# Shaping a minibinder against a universal stress protein

The target, a universal stress protein from Bacillota: MYNKILLATDGSEHSIRAASHAISLAQVDNGMIDIVYVVDGETSKSDVLHSVDKYEVKKEREEMLQPIKMKIESAGIASELHLLHGEPGPTIVEFANENHYDLVVVGSRGLNKLQTLVIGSVSHKVMKRVDCPVLVIK

The starting binder, 79 residues long: DEDDEGLSPKERRFRRLLRAVLRVFERLGREEEEEKGEDIVETMILKQRKNDDDDNPVYLVVDATFRKGELRWRERVVQ

Predicted starting complex, target first:
Amino acid sequence: MYNKILLATDGSEHSIRAASHAISLAQVDNGMIDIVYVVDGETSKSDVLHSVDKYEVKKEREEMLQPIKMKIESAGIASELHLLHGEPGPTIVEFANENHYDLVVVGSRGLNKLQTLVIGSVSHKVMKRVDCPVLVIK
Amino acid sequence: DEDDEGLSPKERRFRRLLRAVLRVFERLGREEEEEKGEDIVETMILKQRKNDDDDNPVYLVVDATFRKGELRWRERVVQ
């Protein structure tokens, strides 16, 4: 049912629960999971201003995401890690639609308190604009 | 599935996704309860596949609890 899953992550603990759902769903159909992490434009500018080695910044981000990638692979699921640059919501939407994923799974943190259903702006934009089904884990 | 009777194809796909997600939550919750003895609570939000006819997407908010070996959940529709 879900053969090609995109996991949008910020590397946080909430992403681990989202990854667990994605893994279990992918296992039903021997699917695959790609991981996307978006470096915000503001963060990218800060990294350049405080670091002269883009390779070291990329390596640091990949290492931060290794626990999730290893969890997916230890479950026998093929995965690729994608470090993208831009505004997180629009970038995730464009990537997901261009690569034709069957499901997007995203963890959402820092929600609630304002409304009974309040999700972060990234999760909201993903849910509204991605063509395929979306699952948000809070 | 008998619960799918009378549903459109889109509604059937949405219900299948919900059932799959709840089965996953139950399994993960059972494992966590056995290992740590903790109740597991999770809010999940589902959006069905977008298509050209959807001007106002429908979201399903699911509040799920696994406690003392029992899965309980509530769903509500949000636009």

The site had two parts. The binder's first helix lay against target Y2, S20, H21 and S24. Its first strand paired with the target's last strand, making backbone hydrogen bonds to target V134, V136 and K138 and covering the hydrophobic side chains between them. All structures and outcomes here were computed, and experiments might show something different.

## 1. E42->D

Binder E42, on the first strand, formed a salt bridge with target R17, hydrogen-bonded to target H21 and touched target I137. With aspartate there, the predicted grip on the target loosened. D42 kept the salt bridge but lost the other contacts, suggesting that reach mattered as well as charge: aspartate is one methylene shorter.

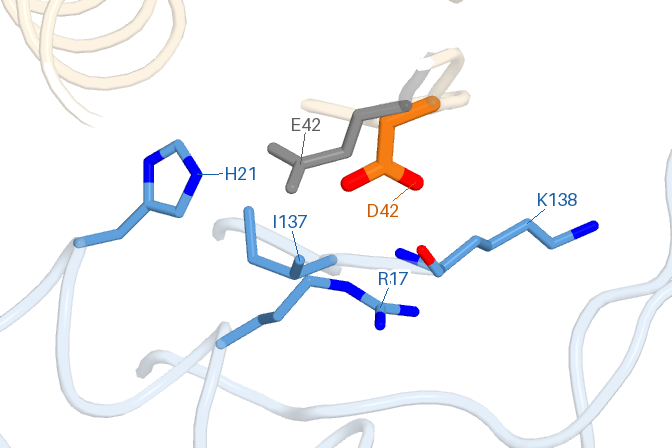
E42->D, with the old side chain in gray, the new one in orange, and target R17, H21, I137 and K138 in blue. Dashes in these pictures mark polar contacts in a single prediction; a bond that most other predictions lack is treated as absent in the text.

## 2. R49->S

At the strand's other end, binder R49 rested against target C132 and P133. According to the prediction, the serine variant bound about as well as the running best, which stayed unchanged. S49 touched the same residues, so arginine's length and charge apparently added little.

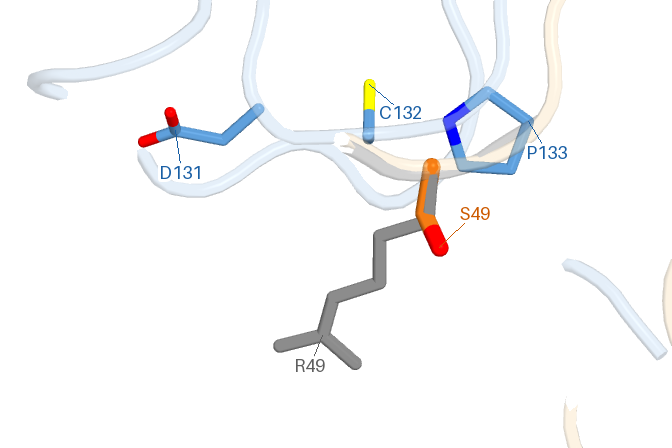
R49->S beside target D131, C132 and P133.

## 3. L17->M/E42->D

This candidate combined the aspartate at 42 with a substitution at binder L17, a helix residue touching target Y2. The pair yielded a looser binder in the model. M17 reached target L135 as well as Y2, while D42 again held only target R17. Since E42->D alone had fared similarly, it probably explained the loss.

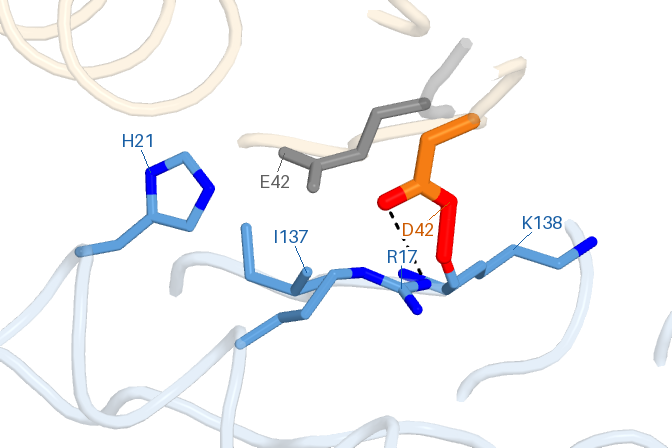
The E42->D substitution of this pair, near target R17, H21, I137 and K138.

## 4. L46->R

Binder L46 sat mid-strand, against target L135. Swapping in arginine was predicted to leave a much weaker binder. R46 found no lasting partner on the target, and the binder shifted position. A charged side chain probably suited this hydrophobic spot poorly, because burying a charge means stripping away its water.

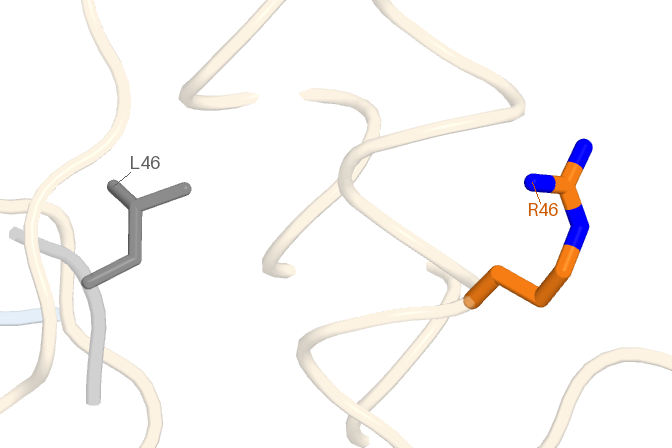
L46->R, with the old binder superimposed on the new pose.

## 5. A20->L

On the helix, binder A20 only grazed target L25. After the change to leucine, the computed affinity was higher. L20 lay against target Y2 and L25, and binder F25 gained contact with target H21. The larger hydrophobic side chain likely filled space that alanine had left open. This candidate became the running best, and L20 was carried forward.

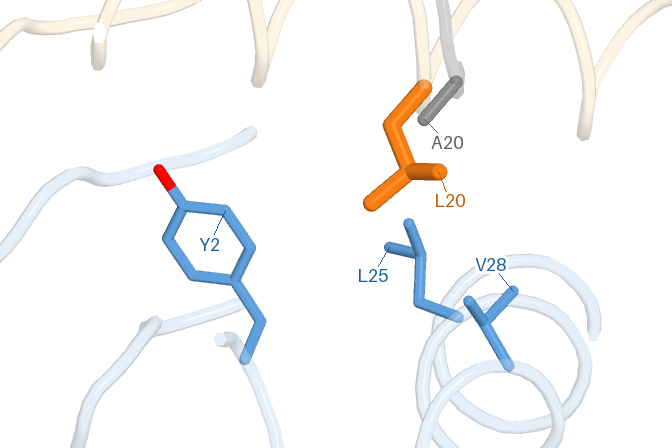
A20->L among target Y2, L25 and V28.

## 6. L20->I/K50->G

Binder L20 spanned target Y2 and L25, while binder K50, in a loop, touched target D131 and shared a backbone hydrogen bond with it. The modelled grip of this variant loosened greatly. I20 kept only target L25, and G50 let go of the target. Isoleucine's branching near the backbone or glycine's flexibility could have been responsible; the candidate did not separate them.

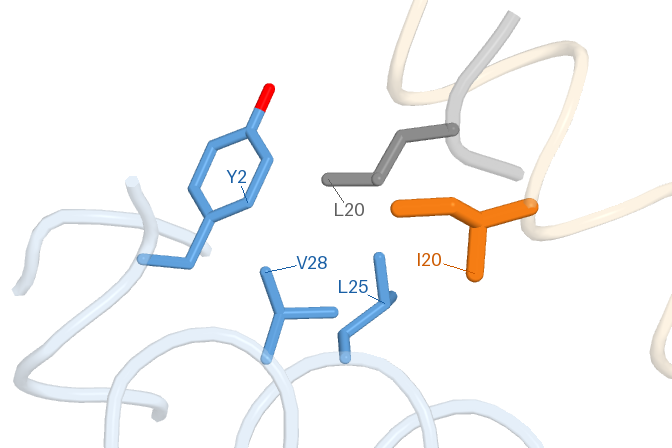
L20->I beside target Y2, L25 and V28.

## 7. E42->A

This substitution removed the carboxylate that linked binder E42 to target R17 and H21. According to the prediction, the variant bound worse than the running best. A42 merely brushed target K138, and the binder moved, losing backbone hydrogen bonds to target V136 and K138. Glutamate may therefore have helped hold this end of the strand in place.

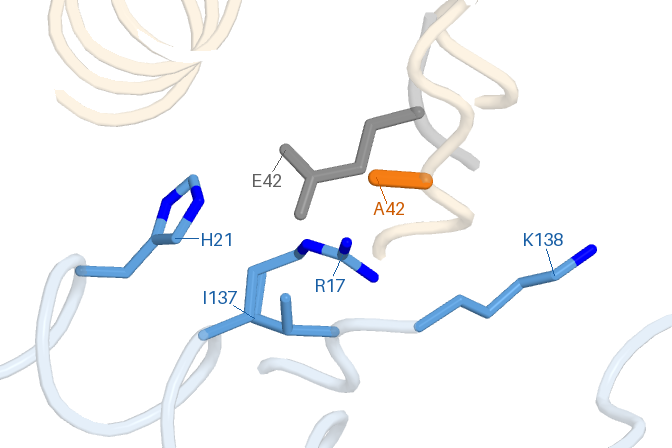
E42->A with target R17, H21, I137 and K138.

## 8. L28->Y

Binder L28, on the helix, nestled against target S20 and H21. Tyrosine there yielded a far looser binder in the prediction. Y28 only skimmed target R17, and binder F25 lost its contact with target H21. The long, rigid aromatic side chain probably could not settle where leucine had fitted.

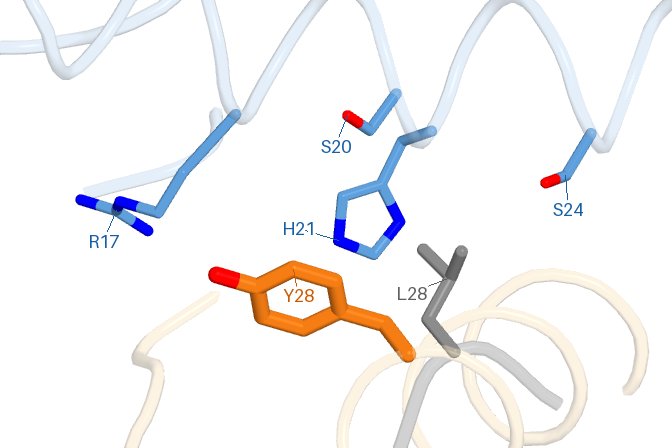
L28->Y near target R17, S20, H21 and S24.

## 9. F25->Y/R76->A

Binder F25 leaned from the helix onto target H21, whereas binder R76, on the third strand, had no regular target partner. Swapping in both substitutions left a binder expected to be about equally good, and neither was kept. Y25 still met target H21 and A76 stayed unengaged, although the binder shifted and traded some contacts. The added hydroxyl seemed to be tolerated.

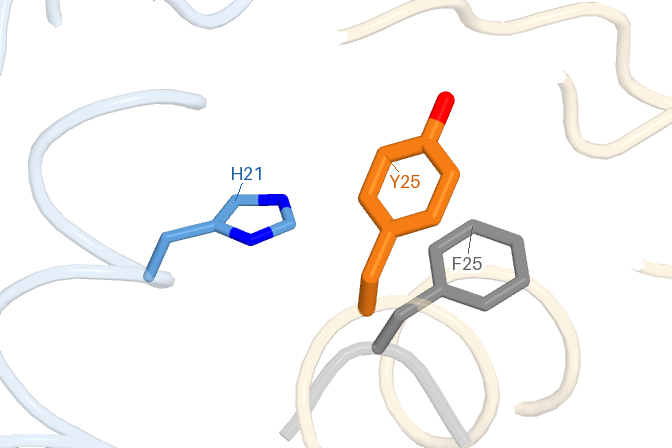
F25->Y next to target H21.

## 10. L46->V/Q79->Y

Binder L46 covered target L135, and the binder's last residue, Q79, made no persistent contact. After these substitutions, the predicted affinity was much lower. V46 made only glancing contact with target M127, V134 and L135, and Y79 remained free. Valine was the likelier cause, though it was not tested alone. Like arginine earlier, it failed to cover target L135, here probably for lack of length.

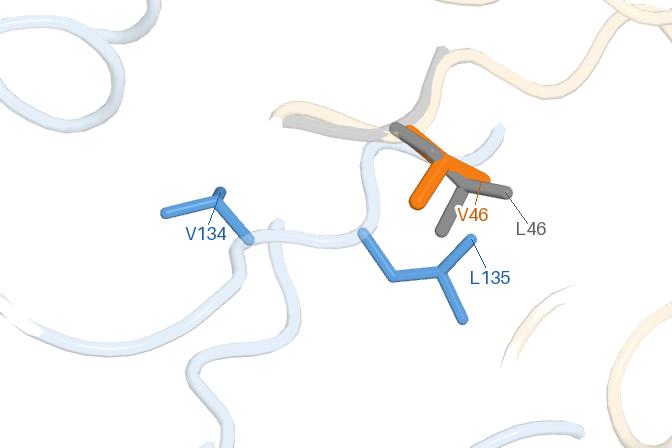
L46->V opposite target V134 and L135.

## 11. R13->K/L28->S

On the binder's helix, R13 lightly touched target Y2, and L28 sat against target S20 and H21. The computed grip of this variant loosened sharply. K13 gained contact with target M1 and Y2, including a backbone hydrogen bond to the latter, but S28 lost hold of the target. Together with the tyrosine result, this suggested that position 28 needed leucine's fit, although a cost from K13 could not be excluded.

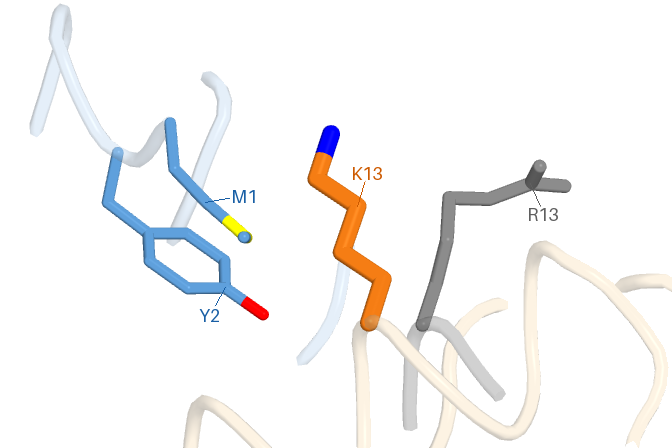
R13->K alongside target M1 and Y2.

## 12. M44->A

Binder M44, on the first strand, lay against target I137. The model had the alanine variant binding worse than the running best. A44 scarcely reached target L135, V136 and I137, and binder L20 slipped off target L25. A methyl group was presumably too small to cover this hydrophobic surface.

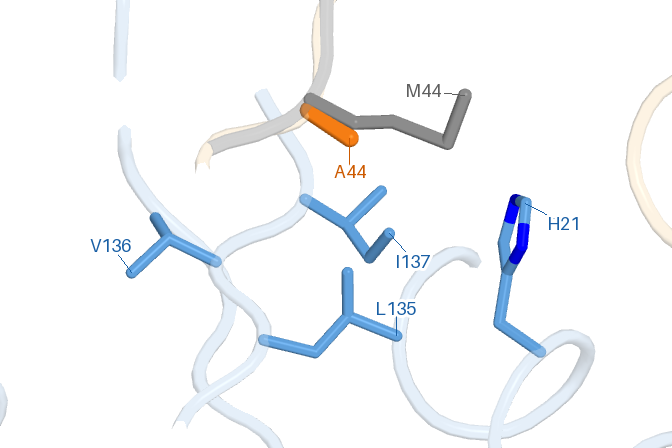
M44->A with target H21, L135, V136 and I137.

## 13. L20->V/V24->I

Binder L20 touched target Y2 and L25; one helical turn along, binder V24 touched target S24 and L25. Applied together, the substitutions yielded a looser predicted binder. I24 added target H21, but V20 exchanged both of leucine's partners for target M1, and binder L28 lost target H21. Valine's short reach was a plausible cause, consistent with alanine at 20, though crowding by I24 was also possible.

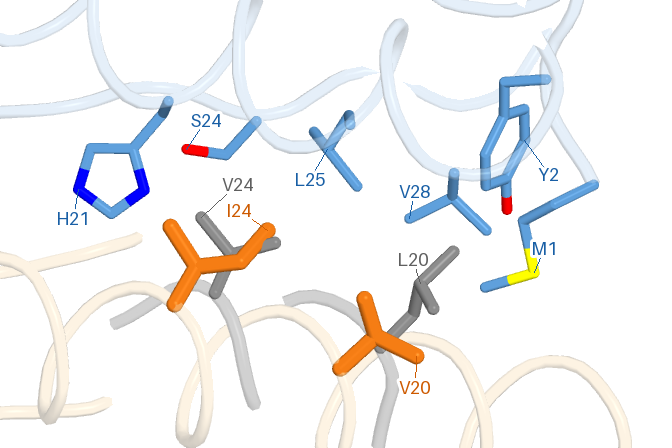
L20->V/V24->I amid target M1, Y2, H21, S24, L25 and V28.

## 14. T43->E/K47->A

Both positions lay on the binder's first strand. T43 touched target K138 and paired with its backbone. K47 paired with target V134, leaned on target M127 and hydrogen-bonded to the backbone of target V130 and C132. After the two substitutions, the modelled affinity was higher.

E43 added a salt bridge to target K138, A47 now met target V118, and both kept their backbone pairing. The binder also repositioned, with its R13 and F14 gaining backbone hydrogen bonds to target Y2. The new charge pair may have helped, as may the room freed by alanine, but neither was isolated. Both were carried forward in the new running best.

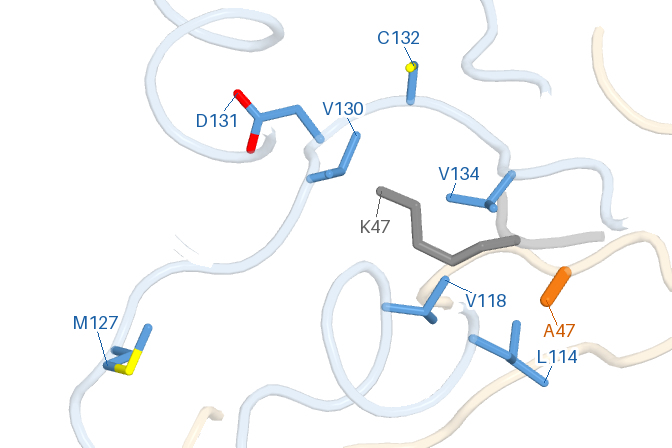
K47->A with target L114, V118, M127, V130, D131, C132 and V134.

## 15. I40->V/E42->A

Binder I40, in a loop, had no stable target contact, while binder E42 still bridged to target R17. The predicted grip of this variant loosened greatly. Neither new residue engaged the target, and binder F14 lost its hydrogen bond to target Y2. Removing the salt bridge was the likely problem, as E42->A had already hurt alone, but the contacts did not clearly explain the larger drop.

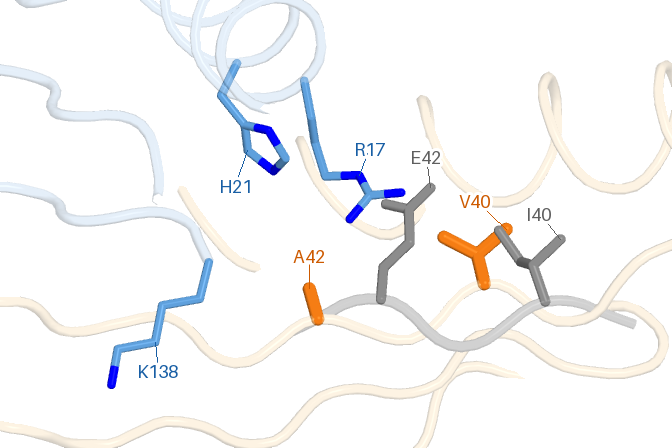
I40->V/E42->A near target R17, H21 and K138.

## 16. F25->H

Binder F25 still rested on target H21. According to the prediction, the histidine variant bound much like the running best, so it was not adopted. H25 kept that contact and added a hydrogen bond to target H21. The bond may simply have replaced one to water, bringing little net gain.

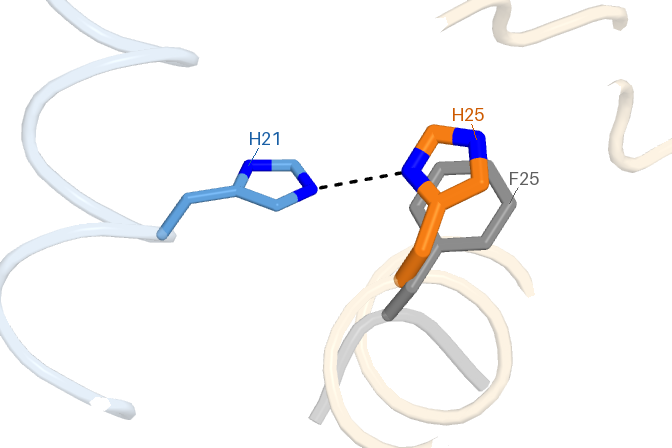
F25->H facing target H21.

## What this target wants from a binder

The best design overall was candidate 14, carrying A20->L/T43->E/K47->A. It was predicted to bind far better than the start, with a confidently modelled interface.

Its sequence: DEDDEGLSPKERRFRRLLRLVLRVFERLGREEEEEKGEDIVEEMILAQRKNDDDDNPVYLVVDATFRKGELRWRERVVQ

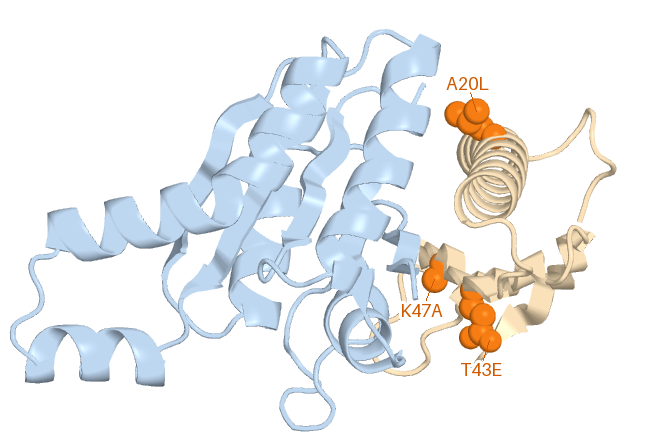
The whole final complex, with the target in pale blue, the binder in pale orange and the side chains that differ from the start as orange spheres.

Along the binder's strand, the predictions favored backbone pairing with target V134, V136 and K138, supported by sizeable hydrophobic side chains, M44 and L46, which finally lay over target L135. They favored glutamate at 42, facing target R17, and, as a pair, glutamate at 43 beside target K138 with alanine at 47.

On the binder's helix, they favored leucine at 20, by target L25, and at 28, against target S20 and H21. Binder position 25 accepted each aromatic ring tried, and position 49 accepted serine in the starting design.

The predictions argued against shortening binder E42 or M44, placing arginine at 46, or putting tyrosine at 28. Less certainly, because they came with other substitutions, they disfavored isoleucine or valine at 20, serine at 28 and valine at 46.